Tuning a minibinder against an Acidithrix DUF501 protein

The target is a DUF501 domain-containing protein from Acidithrix, or possibly one domain of it. Every structure and outcome here is a computed prediction, untested by experiment.

Target sequence: MNIDLWEGPSEVDYNHVERLLGRPPQGRFVVVARRISTGIPSVIACWPIIEERLPMPTLFWLCDPPISLAVSRLESGGIIKEIRESLDLDLVEYGHRTYSSIRDGLIPDDYLGPRPSGGVGGTRSGFKCLHAHVGWHIVSKVDAPTLYVLEHHPQSLDLSDVRVLGMPAGLGCVSDLHVDALS

Starting design: KIFTAEEYEEMLDEVVERYGIERSEVEEYFDIYLENGMTKEQMIDLLRVLKHPHYEEMVEVINSF

Modelled complex:
Amino acid sequence: MNIDLWEGPSEVDYNHVERLLGRPPQGRFVVVARRISTGIPSVIACWPIIEERLPMPTLFWLCDPPISLAVSRLESGGIIKEIRESLDLDLVEYGHRTYSSIRDGLIPDDYLGPRPSGGVGGTRSGFKCLHAHVGWHIVSKVDAPTLYVLEHHPQSLDLSDVRVLGMPAGLGCVSDLHVDALS
Amino acid sequence: KIFTAEEYEEMLDEVVERYGIERSEVEEYFDIYLENGMTKEQMIDLLRVLKHPHYEEMVEVINSF
């Protein structure tokens, strides 16, 4: 898959994403979800290879301020431990494999440099970072940790003011994951 | 310049022990290093490009090996 098929962000979107993340994204990214009320980026998709030589393990990155704040409050309140104790880790493992398969599928077969590893949030197994999982859930609708939060803490996380945009080249399959999971 | 799996793990342990850094903040990069057999220069380059918050601490340990 060719990185040039991904249009770069506008200067405004770039500056907002840099501010929210606390550091500039160092590779190509595309805004894939926006907050409906403000138009501000909510989730970005990141090309998995930076400068044709370094791996970027995070495919979808949450940058929505109200959602990021809600997730931080959940993490401070112990949600990660609660999910680890309550959720079947095989569901989380399946999610990691799905995520990594999609990310790694963007990389040309003949790429000889270092490749990303791990799944959601760079995690090989288990569950460490709700922010990464919520970013993935917004576009995929299939993240088991986020579904747990929405079921068990429905007033703590509100995703209703987010619109998912069209996926960039190579990520169209993400839109179909929810339908496939129902069958 | 390619390290053994044991050496990558020793670097990770040293970062955590020497600087009191939470293992979960840094361990994913050592997984990348190990799986790719990354050289010292590549390991440092990744941290610099990503502007890792523990860049200086991790670089100091990597350079000691």
């Amino acid at each position: 898959m060719n990185i040039d098929l991904w249009e770069g962000p506008s200067e405004v979107d770039y500056n907002h994403v840099e501010r929210l993340l606390g550091r500039p994204p160092q590779g190509r990214f595309v805004v894939v979800a926006r907050r409906i009320s403000t138009g501000i980026p909510s989730v970005i998709a990141c090309w998995p290879i930076i400068e044709e030589r370094l791996p970027m393990p995070t495919l979808f990155w949450l940058c929505d301020p109200p959602i990021s704040l809600a997730v931080s409050r959940l993490e401070s309140g112990g949600i990660i431990k609660e999910i680890r104790e309550s959720l079947d880790l095989d569901l989380v493992e399946y999610g990691h494999r799905t995520y990594s398969s999609i990310r790694d599928g963007l990389i040309p077969d003949d790429y000889l440099g270092p490749r990303p590893s791990g799944g959601v949030g760079g995690t090989r197994s288990g569950f460490k970072c709700l922010h990464a999982h919520v970013g993935w859930h917004i576009v995929s609708k299939v993240d088991a940790p986020t579904l747990y939060v929405l079921e068990h803490h429905p007033q703590s996380l509100d995703l209703s003011d987010v619109r998912v945009l069209g996926m960039p080249a190579g990520l169209g399959c993400v839109s179909d994951l929810h339908v496939d999971a129902l069958s | 310049k390619i390290f053994t799996a044991e050496e990558y793990e020793e670097m990770l342990d040293e970062v955590v022990e020497r600087y009191g850094i939470e293992r979960s903040e840094v361990e994913e990069y050592f997984d990348i290093y190990l799986e790719n057999g990354m050289t010292k220069e590549q390991m440092i380059d990744l941290l610099r490009v990503l502007k890792h918050p523990h860049y200086e601490e991790m670089v100091e340990v990597i350079n000691s090996f």

The 65-residue binder meets the target mainly through its second and third helices. On helix 2, Glu27 and Glu35 form salt bridges with target Lys128 and Arg124, Ile32 rests on target Pro57, and Asn36 hydrogen-bonds to the backbone of target Arg115. On helix 3, Leu46, Val49 and Leu50 cover a nonpolar patch made of target Ile50, Leu54 and Pro55. Binder Asp45 pairs with target Arg53, which also lies near the like charge of binder Arg48.

Each step makes one mutation in the parent, the best design so far. Mutation names always refer to the binder.

1. The predicted outcome of p.Glu28Asp is better engagement of the target. Glu28, on helix 2, only grazes target Pro57, Gly121 and Gly122, whereas Asp28 forms a salt bridge with target Lys128. Binder Lys51 also gains contact with target Arg23. The shorter side chain probably places the same charge where the lysine can use it. This variant becomes the parent.

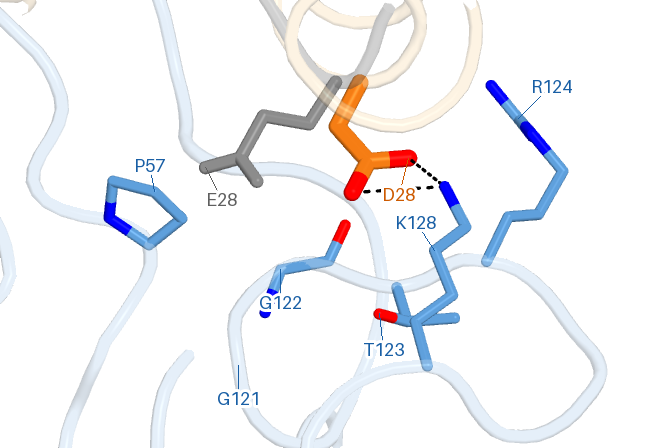
Close-up of p.Glu28Asp near target Pro57, Arg124 and Lys128, with the old side chain gray, the new one orange and target residues blue. Here and below, any dashes link polar atoms that lie close in one sampled model; the text goes by what most predictions agree on, which may be fewer bonds.

2. Benchmarked against the parent, p.Asp28Pro ranks far lower for predicted binding, and no reliable pose emerges. Proline cannot keep the salt bridge to target Lys128. It also lacks the backbone NH that a helix uses for hydrogen bonding, so it may distort helix 2. Asp28 stays.

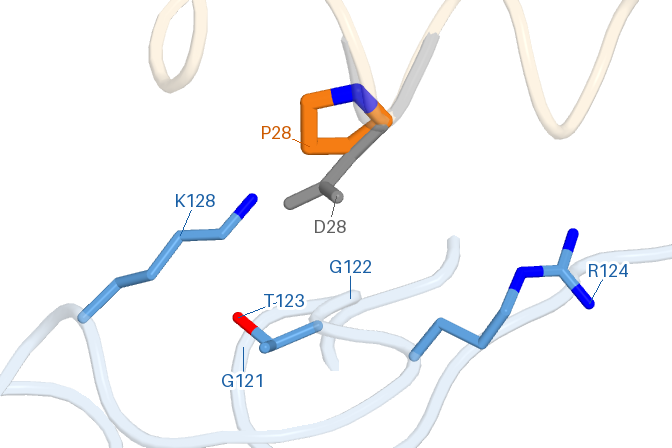
The p.Asp28Pro variant laid onto the parent's pose, beside target Arg124 and Lys128.

3. Modelled with the target, p.Leu46Arg appears to be a much weaker binder, with no dependable placement. Leu46, on helix 3, lies against target Leu54 and Pro55. Arginine would bring a long, charged side chain into this nonpolar contact, where it probably fits poorly and finds little to compensate for lost water. The parent keeps leucine.

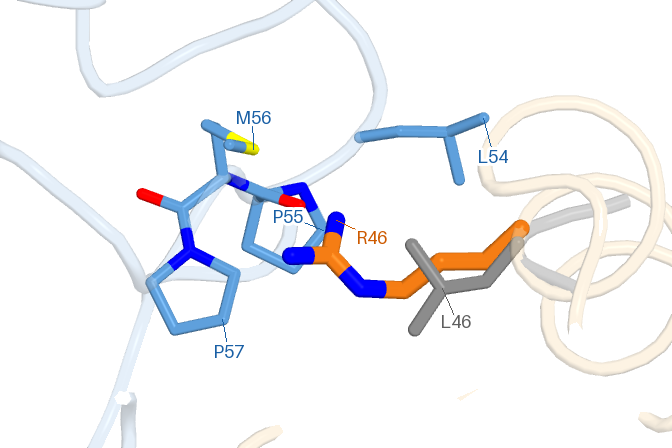
The p.Leu46Arg variant superimposed on the parent's pose, with target Leu54, Pro55, Met56 and Pro57.

4. The mutation p.His54Val is predicted to weaken binding. Position 54 lies in a binder loop, and neither histidine nor valine makes a lasting contact with the target, so the contacts do not explain the loss. An effect on the loop's own shape is possible. His54 is retained.

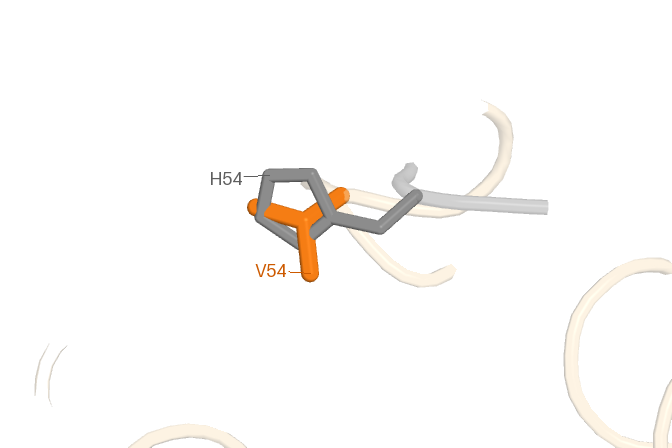
Close-up of p.His54Val, with no target residue near enough to be drawn.

5. With p.Ile32Leu, the binder is expected to bind more readily. This helix 2 side chain moves from target Pro57 to Pro55. Along the same helix, the Ser24 backbone gains a hydrogen bond to target Lys128, Asp28 settles against target Arg124, and Glu35 hydrogen-bonds to target Ser117. In exchange, binder Met38 loses touch with target Pro114, and binder Leu46 and Val49 with target Leu54. Leucine branches farther from the backbone than isoleucine, which may let the helix sit better. Leu32 is carried forward.

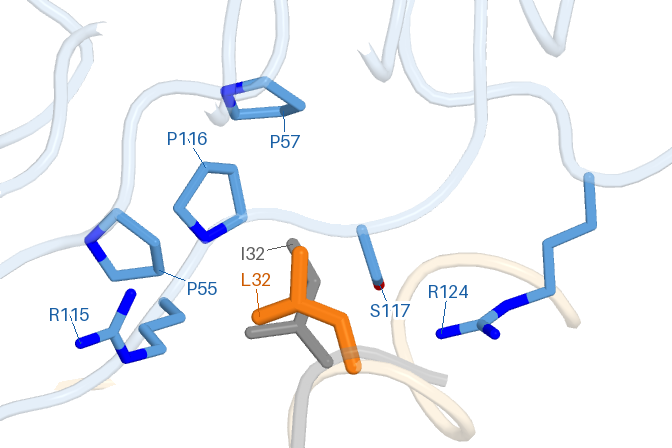
Close-up of p.Ile32Leu among target Pro55, Pro57, Pro116 and Arg124.

6. For p.Leu46Phe, the computed outcome is a large loss of engagement, leaving the pose uncertain. In this parent, Leu46 rests on target Pro55. Phenylalanine is also nonpolar, but its ring is bulkier and more rigid. Together with the arginine result, this suggests a tight space that suits leucine's size and shape. Leu46 remains.

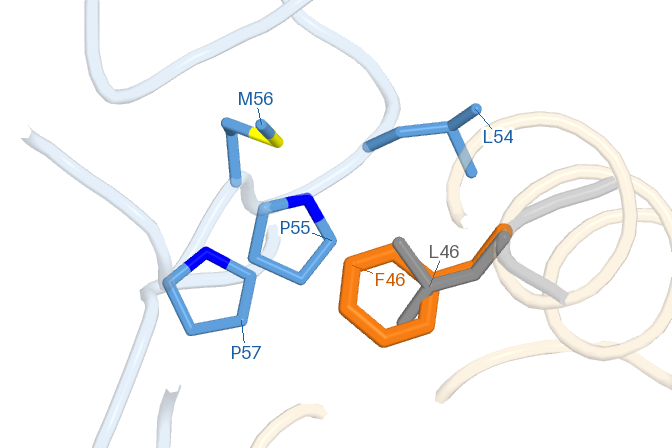
The p.Leu46Phe variant placed on the parent's pose, near target Leu54, Pro55 and Pro57.

7. Compared with the parent, p.Asn36Gln ranks far lower for modelled binding and cannot be placed with confidence. Asn36, on helix 2, leans on target Pro114 and hydrogen-bonds to the backbone of target Arg115. Glutamine offers the same amide one carbon farther out. A backbone partner has little freedom to adjust, so the extra length probably spoils the geometry. Asn36 is kept.

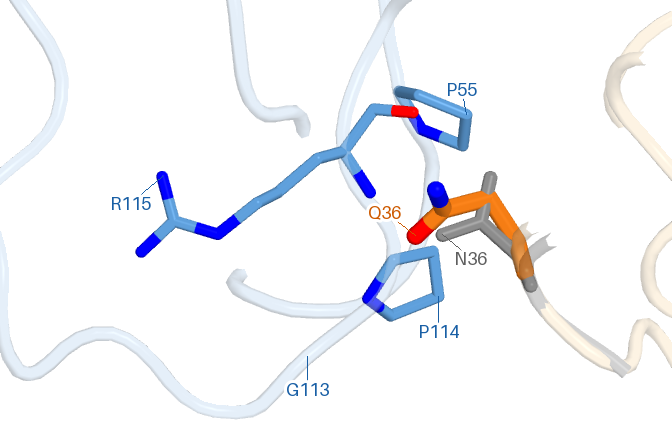
The p.Asn36Gln variant overlaid on the parent's pose, beside target Pro114 and Arg115.

8. In the modelled complex, p.Glu27Ala looks like a much weaker binder, without a trustworthy pose. Glu27, on helix 2, forms a salt bridge with target Lys128, which alanine cannot do. Binder Asp28 is still present, so a single acid apparently does not suffice at this lysine. Glu27 stays.

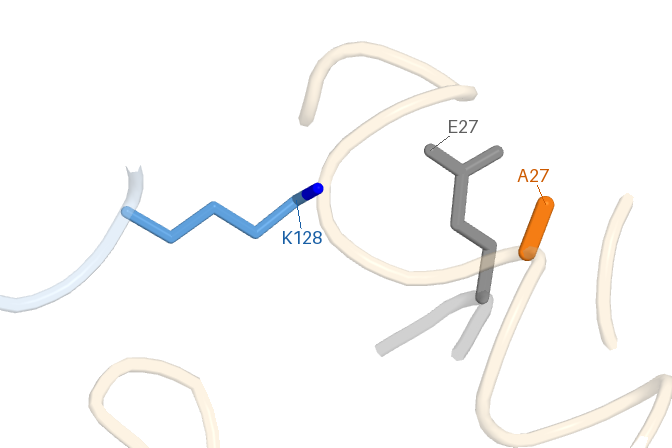
Close-up of p.Glu27Ala with target Lys128.

9. The mutation p.Asp31Leu strengthens predicted binding. Asp31, on helix 2, both lies against target Arg124 and forms a salt bridge with it. Leu31 keeps only the packing. Arginine has a hydrocarbon stem and a flat face that a nonpolar neighbor can cover, and here that may be worth more than another charge pair, since binder Glu35 already offers an acid nearby. Leu31 joins the parent.

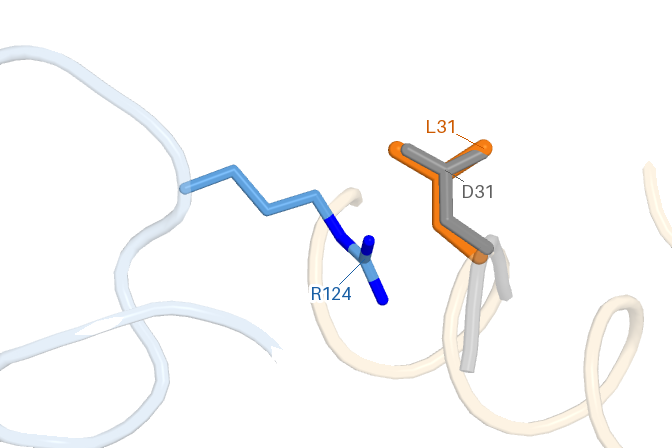
Close-up of p.Asp31Leu against target Arg124.

10. Carrying p.Gln42Leu, the binder is predicted to bind far less readily, and its position becomes uncertain. Gln42, on helix 3, hydrogen-bonds to the backbone of target Arg53 and touches target Leu54. Leucine could offer a nonpolar contact but no side-chain hydrogen bond, probably leaving that stretch of target strand without its partner. The mutation is dropped.

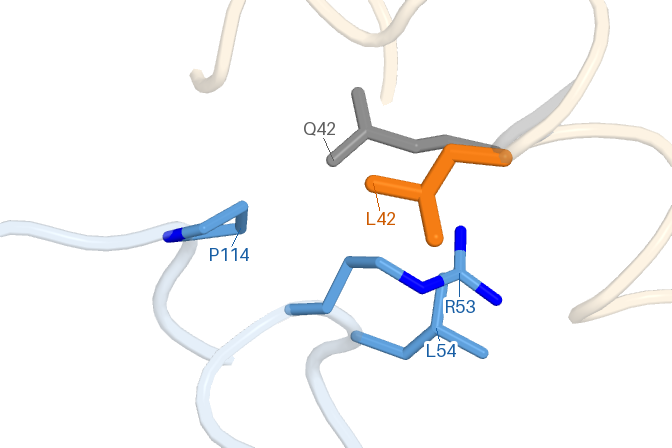
The p.Gln42Leu variant laid onto the parent's pose, with target Arg53, Leu54 and Pro114.

11. The modelled result of p.Leu32Asp is a large loss, with no convincing arrangement of the complex. Leu32 now nestles against target Pro55 and Pro116. Proline rings present hydrocarbon surfaces with no hydrogen-bond donor for a carboxylate. Both isoleucine and leucine are accommodated here, so the site seems to need a nonpolar residue. Leu32 is retained.

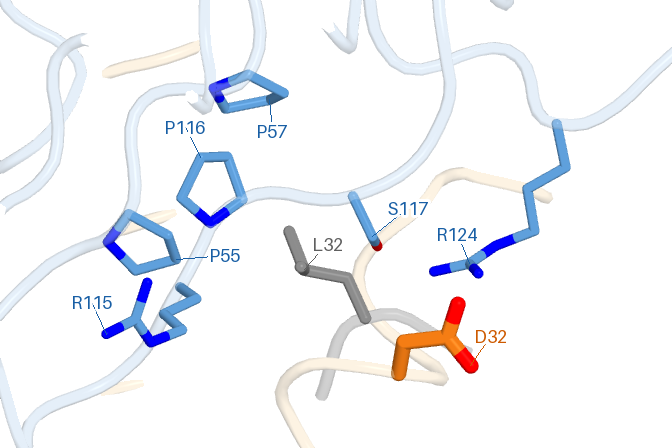
The p.Leu32Asp variant set on the parent's pose, among target Pro55, Pro116 and Arg124.

12. Set against the parent, p.Leu31Glu ranks lower for predicted binding. Glu31 lies against target Arg124, as leucine does, but forms no salt bridge despite its charge. Leucine has now outranked both acids, which supports the inference that this position is better used to cover the arginine than to pair with it. Leu31 stays.

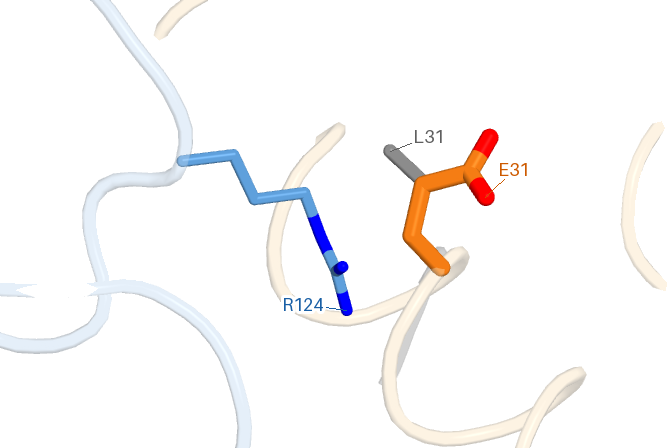
Close-up of p.Leu31Glu beside target Arg124.

13. Modelled with the target, p.Gln42Asn seems a far weaker binder and finds no reliable pose. Asparagine keeps the amide that leucine lacks, but may be too short to reach the backbone of target Arg53 while touching target Leu54. Position 42 thus appears to need both the polar group and glutamine's length, so Gln42 remains.

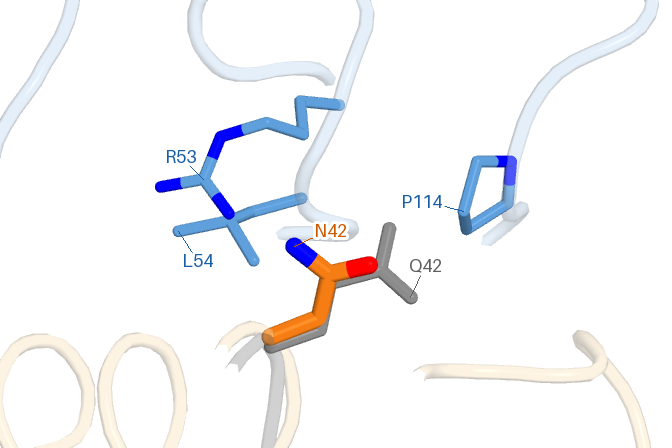
The p.Gln42Asn variant superimposed on the parent's pose, near target Arg53 and Leu54.

14. The mutation p.Ser24Lys is predicted to weaken binding sharply, leaving the placement unresolved. Ser24, on helix 2, hydrogen-bonds to target Lys128 through its backbone, which lysine could in principle also do. The likelier problem is the new side chain, whose positive charge may repel the target's lysine or compete for binder Glu27 and Asp28. The parent keeps serine.

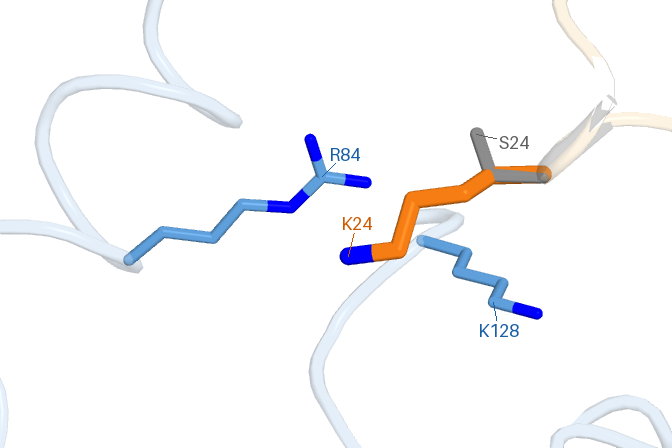
The p.Ser24Lys variant placed on the parent's pose, with target Arg84 and Lys128.

15. With p.Tyr29Gln, the binder is expected to engage the target more readily. Tyr29, on helix 2, just brushes target Gly121, and Gln29 has no persistent target contact. Elsewhere, binder Asp28 gains a hydrogen bond to the backbone of target Arg124 and binder Gln42 comes to rest on target Arg53, while binder Leu50 loses contact with target Trp61. The benefit seems indirect: removing the ring may let neighboring residues settle. This variant becomes the parent.

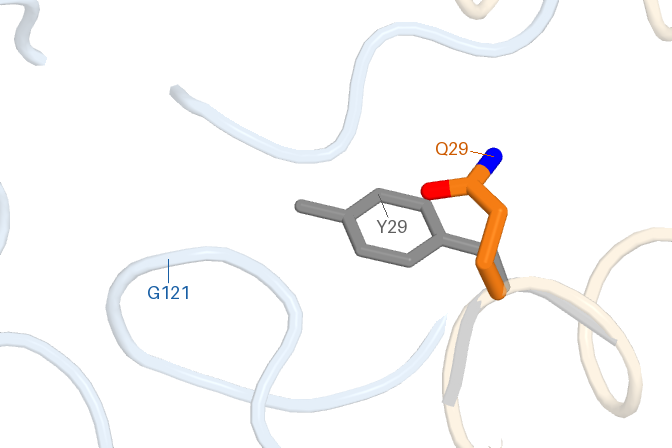
Close-up of p.Tyr29Gln near target Gly121.

16. The computed outcome of p.Leu50Phe is poorer engagement. Leu50, on helix 3, touches target Met56, and Phe50 extends this contact to target Pro57 and Trp61. However, binder Asp28 loses its hydrogen bond to the backbone of target Arg124. The larger ring may shift the binder enough to trade a well-placed polar bond for less useful packing. Leu50 is kept.

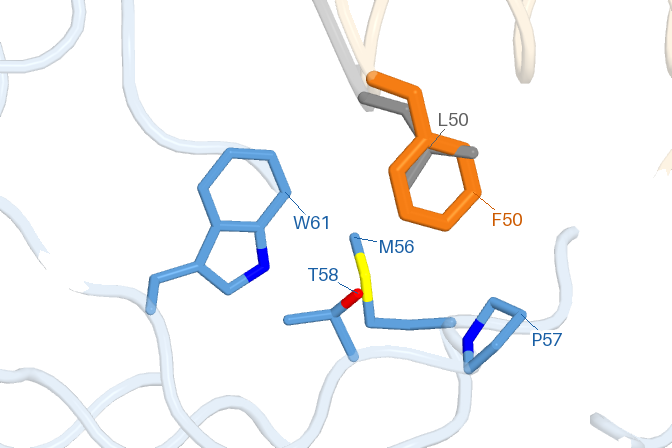
Close-up of p.Leu50Phe among target Met56, Pro57, Thr58 and Trp61.

The best design is the step 15 variant, combining p.Glu28Asp, p.Tyr29Gln, p.Asp31Leu and p.Ile32Leu, all on helix 2. It ranks far above the starting design for predicted binding, and its interface is modelled with confidence.

Final design: KIFTAEEYEEMLDEVVERYGIERSEVEDQFLLYLENGMTKEQMIDLLRVLKHPHYEEMVEVINSF

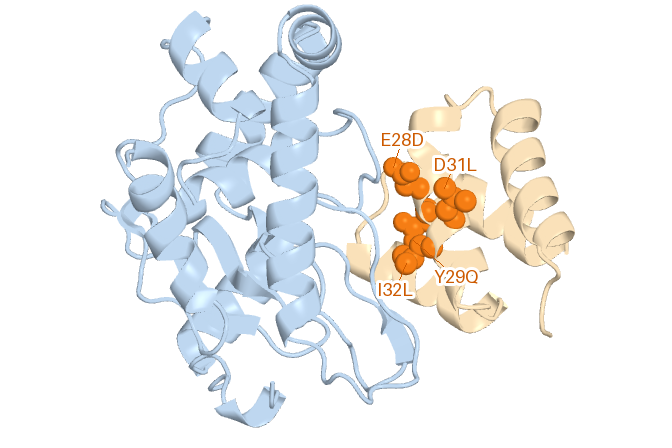
The whole final complex, with the target pale blue, the binder pale orange and the side chains that differ from the start as orange spheres.

Against this target, the predictions favor a binder with acids at positions 27 and 28 facing target Lys128, with aspartate preferred to glutamate at 28 and serine preferred to lysine at 24. Target Arg124 is best served by a mixture: Leu31 and Asp28 against it, and Glu35 supplying the salt bridge. The nonpolar surface around target Pro55, Met56 and Pro116 favors leucine at binder positions 32, 46 and 50. The target backbone calls for amides of matching length, Asn36 for Arg115 and Gln42 for Arg53.

In the final model, binder Glu41 and Asp45 also pair with target Arg53, and the backbones of binder Arg48 and Val49 hydrogen-bond to target Arg23, though none of these positions is varied. Away from steady contact, the predictions prefer glutamine to tyrosine at 29 and histidine to valine at 54.

They disfavor charges at positions 32 and 46, aromatic rings at 46 and 50, an acid at 31, proline at 28, removal of the acid at 27, and any of the tested changes to the amides at 36 and 42.